# Fitting a nanobody to a JAB domain-containing protein

The site on this JAB domain-containing protein posed a problem of mixed chemistry. Aromatic and aliphatic side chains lay among acidic groups and exposed backbone, so a binder had to cover hydrocarbon surface without stranding polar atoms that would otherwise bond to water. All structures and outcomes described here were computed, and none was measured.

Target sequence: MPQLREYLTPGEERVGFILRSGEIVEVKNVCEKPEEGFEVSGDDLLKHLPEIVGTWHTHPSGSSNLSMEDMAGFLNWPDWEHFIVGQDGVTRYVVSEGDLLVA

Starting nanobody (VHH) sequence: QVQLVESGGGLVQAGGSLRLSCAASGSGEIIIRRGWYRQAPGKQREVVATSHLDYPPRYADSVKGRFTISRDNDKNTVDLQMNNLKPEDTADYYCRAVVIKGFRTVDPYWGQGTQVTVSS

A model of the two together, with the target as the first chain:
């Protein structure tokens, strides 16, 4: 998913979905401190839900490595692929048997 | 607030079948995931099967091919059909429902559990 690199902009983490059509959708980061993390509202999730096959978000000041907070969120959605965009590129994570794996 | 009530547990011979049912009631919260968990004496609670909105169900490897999770939206229930039961399936079985608030923010609810005993 190298096209996700264009979302890496300074400051705030950006977040969105990958739909089953292949469309990349950006949604509002509703995190109270969006420079340090992200959150997606329940309304935005429900709006896209049957079409979502993955998520993406950016680490404007860091790598595409998995944080503890990212891991907790990704485990809530084990059927999706999760992409982190960092200074080093894009890393894809999947859930397998309750664990996250780089795929 | 969501309340969950399990039913259908009991004693069964190895090779037999049981059907567990979990009825949900309460306010109009949106439940995005329902599942069955089990806990054998002296062991940690483990996932058995999960049902997510509009996605295929997922199963623990130890129950694949033997257990089937299904929904009945009219009865607001999620059921677990357990076939070819083995003594190692003996456990308390718990229903879990997850109410969505956001991507990272979810509220889980648990039932009180129903006992399944599989004798050899």
């Amino acid at each position: 998913m190298p096209q996700l690199r264009e979302y890496l902009t300074p400051g705030e983490e950006r977040v969105g979905f990958i739909l089953r059509s292949g469309e990349i959708v950006e949604v509002k980061n509703v995190c109270e401190k969006p420079e340090e993390g992200f959150e997606v509202s329940g309304d935005d999730l429900l709006k896209h839900l049957p079409e979502i096959v993955g998520t993406w978000h950016t680490h404007p000041s860091g790598s595409s490595n998995l944080s503890m907070e990212d891991m907790a969120g990704f485990l809530n959605w084990p059927d999706w692929e999760h992409f982190i965009v960092g200074q080093d590129g894009v890393t894809r994570y999947v859930v397998s048997e309750g664990d996250l794996l780089v795929a | 607030q969501v309340q969950l009530v399990e039913s259908g547990g009991g004693l069964v011979q190895a090779g037999g079948s049981l059907r567990l049912s979990c009825a949900a009631s309460g306010s109009g919260e949106i439940i995005i995931r329902r599942g069955w968990y089990r806990q054998a004496p002296g062991k940690q609670r483990e996932v058995v099967a999960t049902s997510h909105l509009d996605y295929p169900p997922r199963y623990a490897d130890s129950v694949k091919g033997r257990f089937t999770i299904s929904r009945d939206n009219d009865k607001n229930t999620v059921d677990l059909q357990m076939n070819n039961l083995k003594p190692e399936d003996t456990a308390d079985y718990y229903c879990r429902a997850v109410v969505i608030k956001g991507f990272r923010t979810v509220d889980p609810y648990w039932g009180q559990g129903t006992q399944v005993t599989v004798s050899s």

Residues are numbered sequentially along each chain, without an antibody numbering scheme. At each step, a variant of the current lead, the best design so far, was compared with that lead. Substitutions were carried forward only where stated.

## Contacts from the three binding loops

The first step was Tyr55→Leu in the binder's CDR2. The tyrosine had rested against target Trp80 and formed hydrogen bonds to that residue and to the backbone of Ile52. With leucine in place, the binder was predicted to hold the target about as before. The variant could not be positioned reliably, so how leucine managed without those bonds remained unclear.

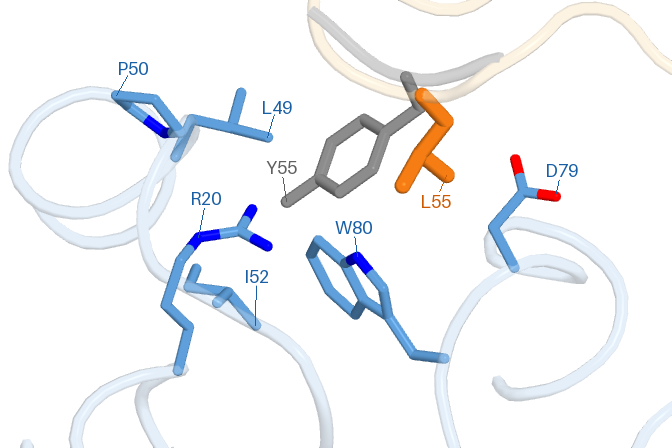
Tyr55→Leu near target Ile52, Asp79 and Trp80, with the variant laid onto the earlier pose, the old side chain gray, the new one orange and target residues blue. Each close-up shows one of several predicted models, with close polar atoms joined by dashes; only those that persist from model to model count as bonds in the text.

Ile30→Tyr altered a CDR1 residue that lay against Leu46 on a target helix. Compared with the current lead, its predicted binding was judged worse. No dependable pose emerged, but a long ring with a polar tip may have fitted this aliphatic contact poorly.

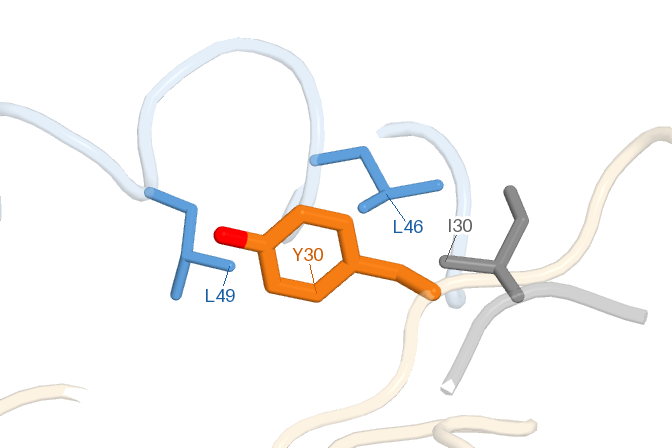
Ile30→Tyr beside target Leu46 and Leu49.

Arg58→Lys changed the CDR2 residue that formed a salt bridge with target Asp79. Predicted affinity was neither raised nor lowered. Lysine made the same bridge, suggesting that either cation could serve.

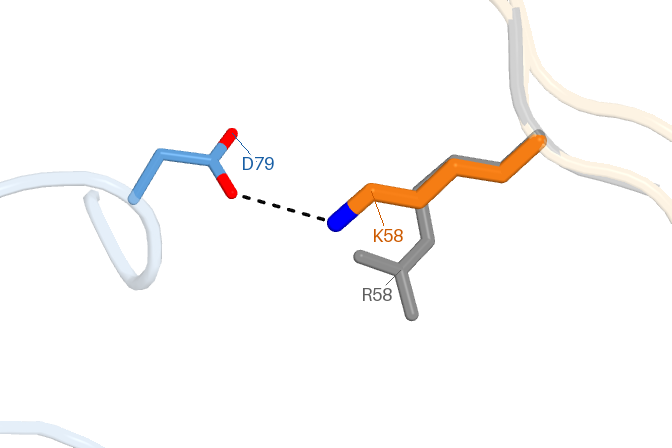
Arg58→Lys beside target Asp79, with the old binder laid onto the new pose.

In CDR1, Arg33→Ser shortened a side chain that hydrogen-bonded to the backbone of target Asn76. The modelled interface was plausibly as stable as before. Serine made no lasting contact, so the arginine's bond seemed to contribute little.

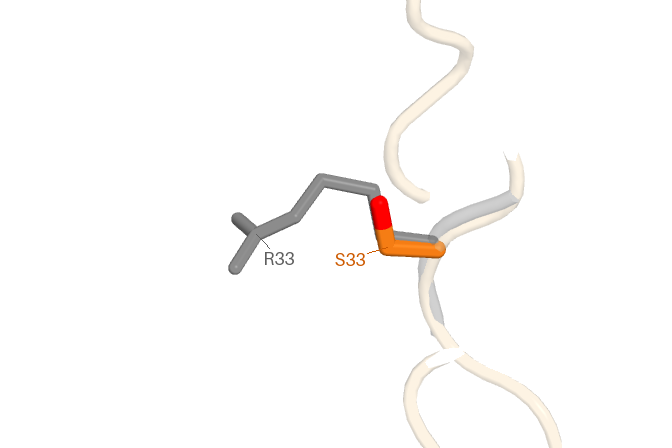
Arg33→Ser, with the old binder laid onto the new pose and no target residue near enough to draw.

Phe103→Trp enlarged a CDR3 ring nested among target Phe38, Val40, Thr55, Gly73, Phe74, Trp77 and His82. The backbone at 103 also hydrogen-bonded to target Glu39, Val40, Asn76 and Trp77. Once tryptophan was introduced, the binder was expected to bind more loosely. Its pose was uncertain, although the larger indole may have overfilled the pocket.

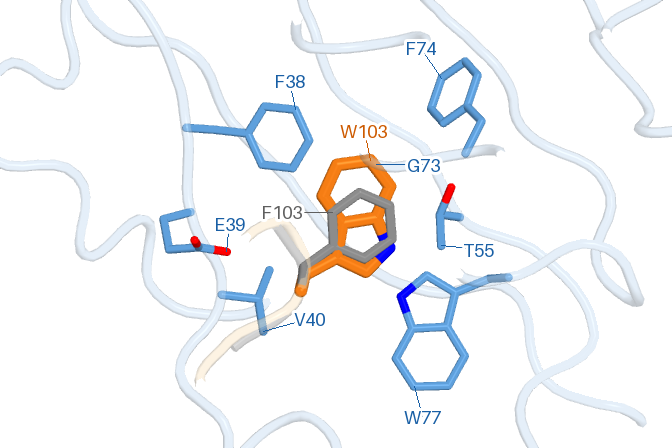
Phe103→Trp among target Phe38, Val40, Phe74 and Trp77.

The next step was Tyr55→Thr + Arg104→Leu. Binder Tyr55 had engaged target Ile52 and Trp80, while Arg104, in CDR3, had bonded to the Phe38 backbone, leaned on Glu69 and used its own backbone to bond to Glu39. Predicted binding was judged equivalent to that of the current lead.

Thr55 now touched target Pro78, and Leu104 lay against Phe38 and Glu39, keeping the backbone bond. Binder Arg33 gained a hydrogen bond to Asn76, and binder Leu53 reached Trp77. These gains may have offset the losses.

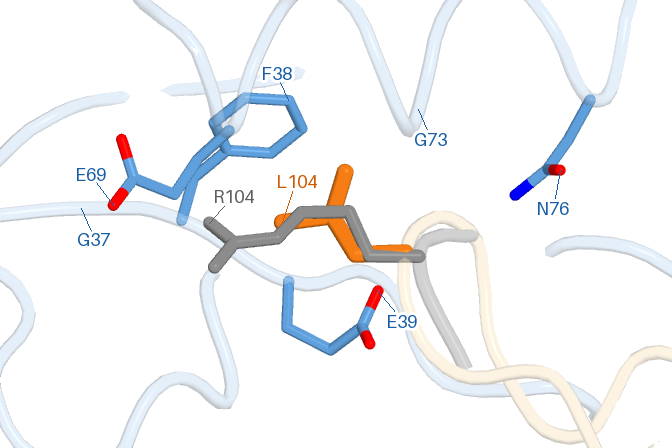
Arg104→Leu near target Phe38, Glu39 and Glu69.

Phe103→Asn put a small amide in place of the binder ring enclosed by target Phe38, Val40, Phe74 and Trp77. Predicted affinity was lowered, and the model settled on no trustworthy pose. Asparagine would probably underfill the pocket and be costly to strip of water. Together with the tryptophan result, this suggested a need for both the right size and a nonpolar surface.

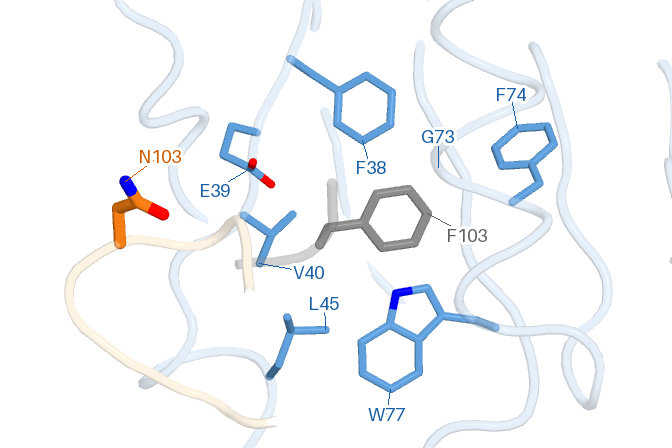
Phe103→Asn among target Phe38, Val40, Phe74 and Trp77, with the variant laid onto the earlier pose.

Gly102→Ser added a side chain where CDR3 had only grazed target residues Glu39 through Gly42, and Leu45. The modelled interface was plausibly more stable, and this variant became the current lead.

Serine settled against target Glu39 and hydrogen-bonded to it. Binder Thr105 gave up its hydrogen bond to that glutamate, while binder Arg104 gained one to the Glu69 backbone. The benefit may have come from a better placed donor, or from restraining a flexible loop, since serine allows fewer backbone conformations than glycine.

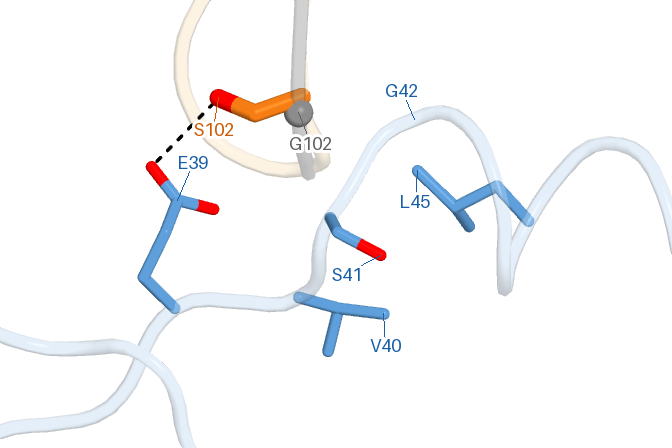
Gly102→Ser beside target Glu39, Val40 and Ser41.

## CDR2 and the flanking contacts

Leu53→Phe enlarged a CDR2 residue that touched target Leu49. With phenylalanine in place, the binder was predicted to bind about as before. The ring lay on target Pro50 instead, apparently trading one nonpolar contact for another.

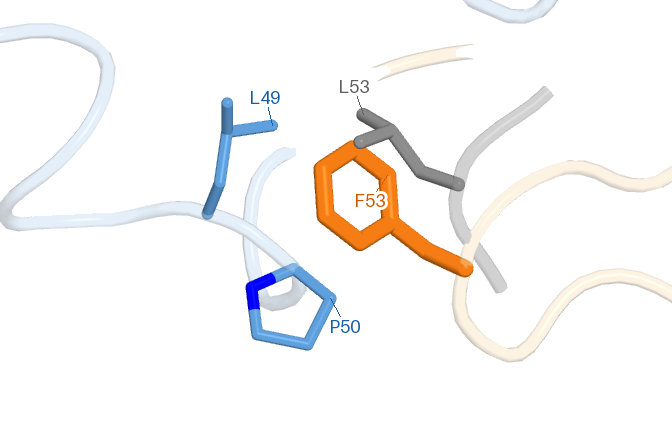
Leu53→Phe beside target Leu49 and Pro50.

Arg33→His + Lys101→Glu changed two basic binder residues. Arg33 had bonded to the backbone of target Asn76, and Lys101, in CDR3, had made a backbone-to-backbone hydrogen bond with Gly42. Against the current lead, predicted binding was judged worse, and no reliable pose was found. Serine had been tolerated at 33, which cast some suspicion on adding negative charge near an acidic site. Histidine could have caused its own difficulty, however, and neither substitution was tested alone.

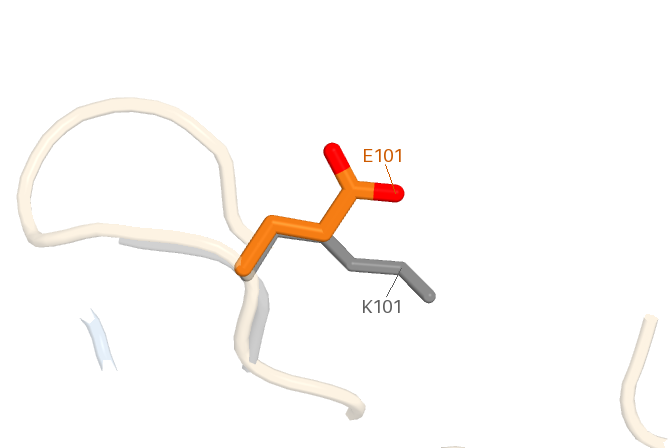
Lys101→Glu, with no target residue near enough to draw.

Next came Ile30→Pro + Tyr55→Phe. In the current lead, binder Ile30 touched target Leu46, and Tyr55 lay against Asp79 while hydrogen-bonding to Trp80 and the Ile52 backbone. Predicted affinity was raised, and both substitutions were carried forward.

Proline preserved the Leu46 contact, and Phe55 rested on Asp79 and Trp80 without the hydrogen bonds. Binder Asp54 gained a backbone bond to target Arg20, while binder Phe103 lost a contact with Leu45. Proline may have stiffened CDR1, or the ring at 55 may have seated better without its hydroxyl, but the credit could not be divided.

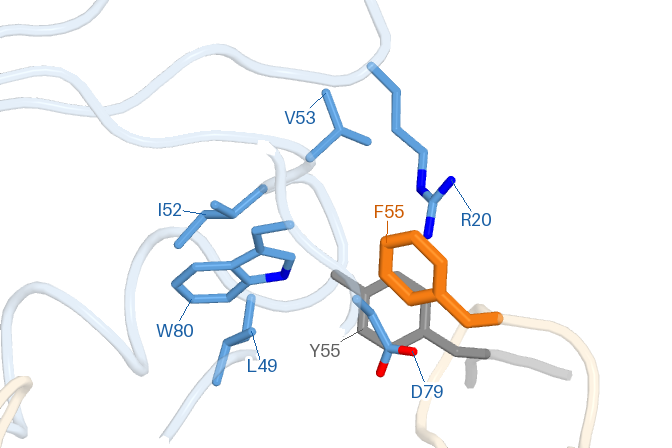
Tyr55→Phe near target Ile52, Asp79 and Trp80.

Asp54→Gly removed a CDR2 side chain that touched target Pro50, at the position whose backbone bonded to Arg20. The modelled interface was plausibly more stable, and the variant became the current lead. The Pro50 contact disappeared, but the Arg20 bond survived. Glycine may have relieved crowding or allowed a backbone turn that other residues adopt less easily.

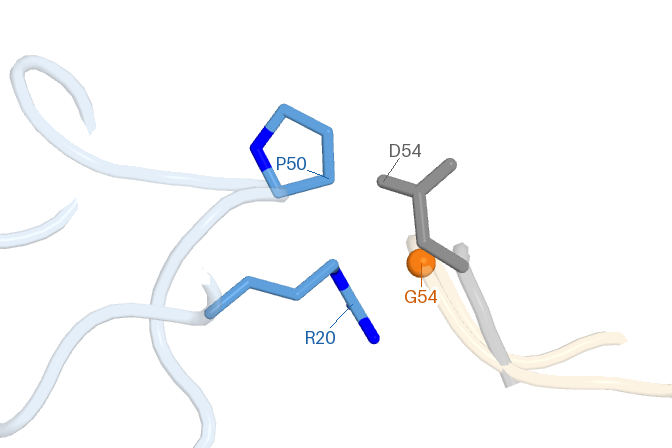
Asp54→Gly near target Arg20 and Pro50.

Leu53→Ile reshaped a binder side chain that by now touched both target Leu49 and Pro50. With this isomer in place, the binder was expected to bind more loosely. Isoleucine touched the same residues, so the contacts did not explain the loss. Its branch next to the backbone, which leucine and the tolerated phenylalanine both lack, may have strained the loop.

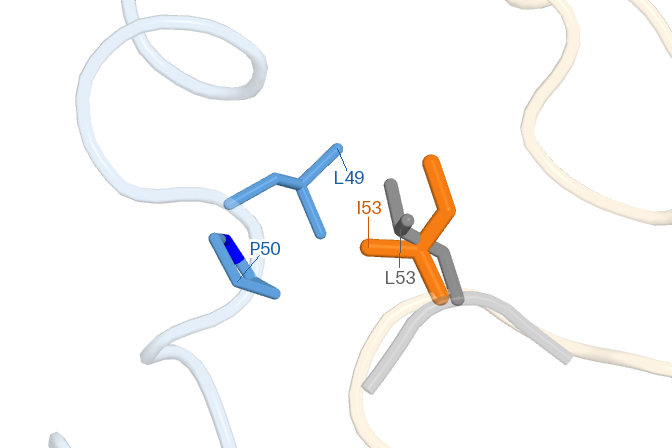
Leu53→Ile beside target Leu49 and Pro50.

Arg58→Asn removed the binder charge paired with target Asp79. Predicted binding was judged equivalent to that of the current lead. Asparagine made no persistent contact, so the salt bridge that lysine had preserved appeared dispensable. Ion pairs often return little more than the cost of displacing their water.

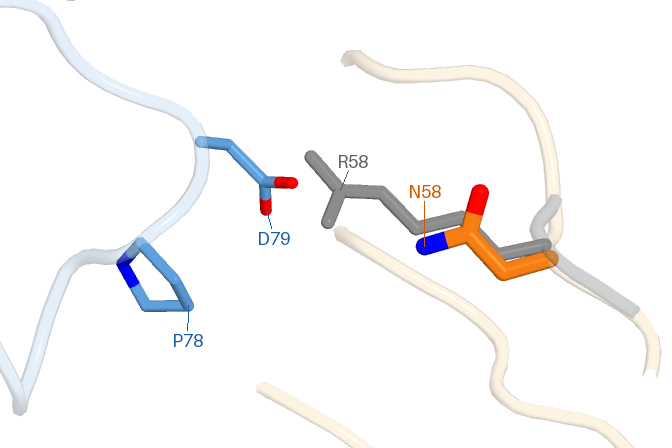
Arg58→Asn near target Pro78 and Asp79.

## The aromatic pocket and its surroundings

Phe103→Leu + Arg104→Gly altered the tip of CDR3. Binder Phe103 filled the target's aromatic pocket. Arg104 now lay along target Phe38, Glu39 and Glu69, formed a salt bridge with Asp70 and hydrogen-bonded to Phe38, Glu39, Glu69 and Asn76. Predicted affinity was lowered sharply.

Leu103 still touched Phe38, Val40 and Trp77, but lost Gly73, Phe74, His82 and the backbone bond to Asn76. Gly104 kept only its backbone bond to Glu39. A partly empty pocket and a looser, less connected loop were both likely causes, and this step could not separate them.

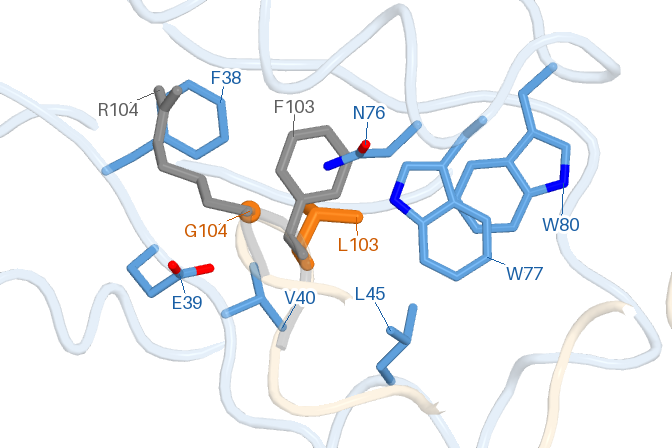
Phe103→Leu + Arg104→Gly near target Phe38, Glu39, Val40 and Trp77.

Ile32→Leu + Thr105→Asp combined changes in CDR1 and CDR3. Binder Ile32 had rested on target Trp77, whereas Thr105 only brushed Asn76. The modelled interface was plausibly much less stable. Leu32 touched Leu49 as well as Trp77, Asp105 remained marginal, and binder Ile100 lost its contact with target Leu45. Leucine's different shape may have disturbed the packing next to it.

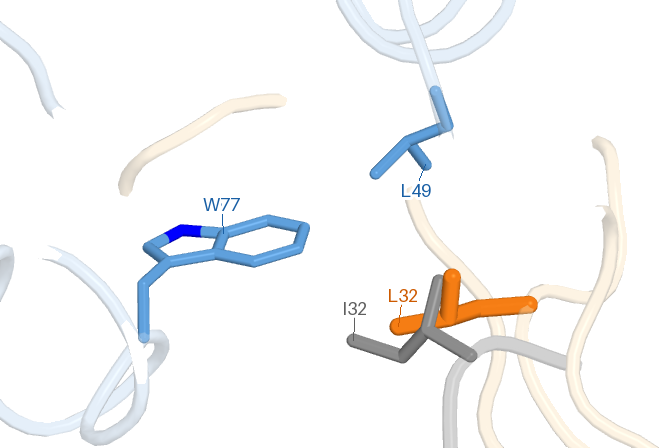
Ile32→Leu beside target Leu49 and Trp77.

Thr105→Asp was then made alone, again replacing the binder threonine that skimmed target Asn76. The binder was predicted to bind about as before. Aspartate only grazed Glu39 and Asn76. The preceding large loss therefore pointed to Ile32→Leu, although an effect peculiar to the pair remained possible.

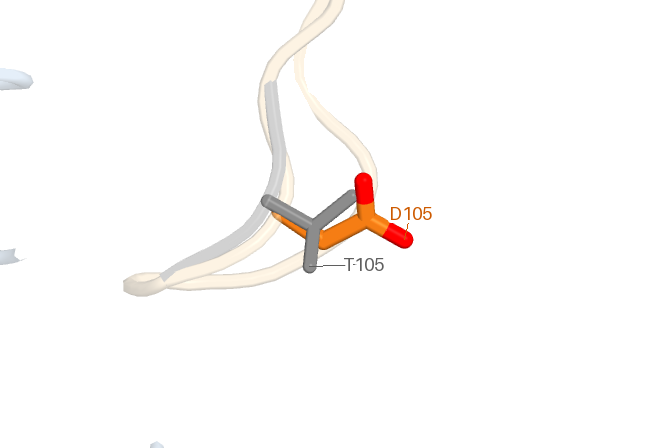
Thr105→Asp, with no target residue near enough to draw.

## The target loops facing CDR2

His52→Ile replaced a CDR2 residue that both lay against target Asp79 and hydrogen-bonded to it. Compared with the current lead, predicted binding was judged worse. Isoleucine kept the contact but could not make the bond, probably leaving the carboxylate partly covered without a polar partner.

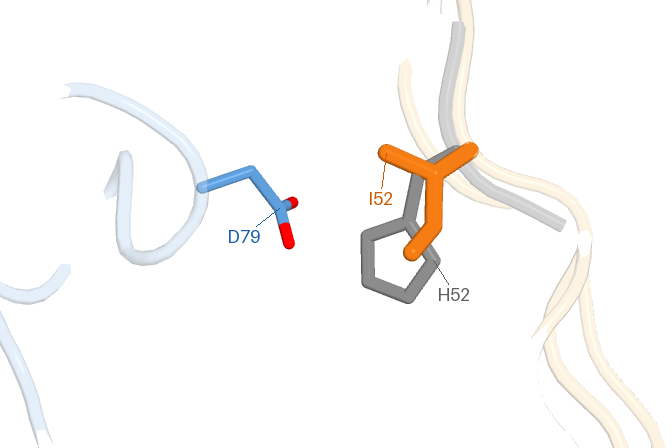
His52→Ile beside target Asp79.

Gly54→Leu added bulk where the binder's backbone bonded to target Arg20. Predicted affinity was lowered steeply. Leucine reached Pro50, and binder Phe103 regained Leu45, but the Arg20 bond vanished. Binder His52 also lost its hold on Asp79, and binder Arg33 its bond to Asn76. Since aspartate had also fared worse than glycine, a side chain here seemed to hinder the seating of CDR2.

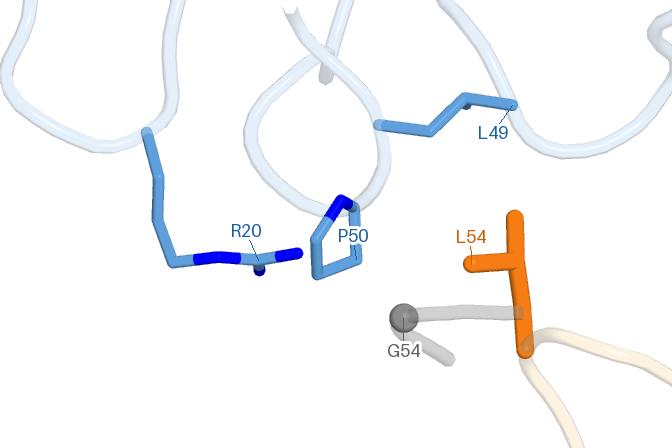
Gly54→Leu near target Arg20, Leu49 and Pro50.

## What the site favored

The best design carried Ile30→Pro + Asp54→Gly + Tyr55→Phe + Gly102→Ser. It was predicted to bind far better than the starting nanobody, and its interface was modelled with confidence.

Final sequence: QVQLVESGGGLVQAGGSLRLSCAASGSGEPIIRRGWYRQAPGKQREVVATSHLGFPPRYADSVKGRFTISRDNDKNTVDLQMNNLKPEDTADYYCRAVVIKSFRTVDPYWGQGTQVTVSS

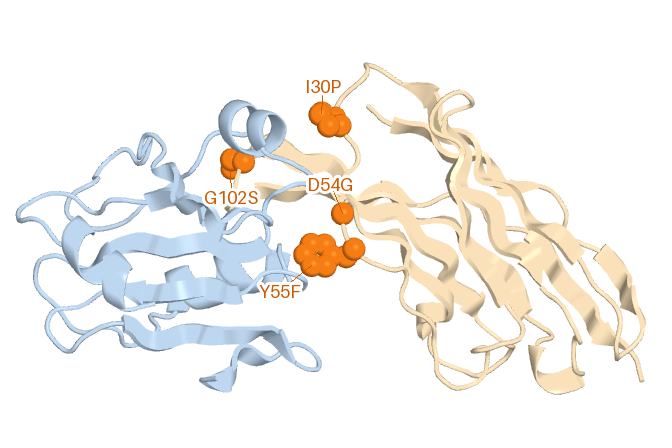
The whole final complex, with the target pale blue, the binder pale orange and side chains that differ from the start shown as orange spheres.

The predictions favored phenylalanine at binder position 103, set in the pocket of target Phe38, Val40, Phe74 and Trp77 and secured by backbone hydrogen bonds. Beside it, they favored serine at 102 as a donor to target Glu39. The best design also kept Arg104 against target Glu69 and Asp70, though that arginine's own contribution was never isolated. Compact nonpolar binder residues covered the neighboring surface, with Pro30 on Leu46, Ile32 on Trp77 and Ile100 on Leu45 and Trp77.

In CDR2, the predictions favored a hydrogen-bonding histidine at 52 for target Asp79, leucine at 53 against Leu49 and Pro50, and glycine at 54 with its backbone bonded to Arg20. Phenylalanine served at 55, on target Val53, Asp79 and Trp80, while binder positions 55, 58 and 105 all tolerated some variety.

The models argued against a larger ring or a small polar residue at 103, stripping down 103 and 104 together, and pairing histidine at 33 with glutamate at 101. They also disfavored tyrosine at 30, isoleucine at 52 or 53, bulk at 54 and probably leucine at 32.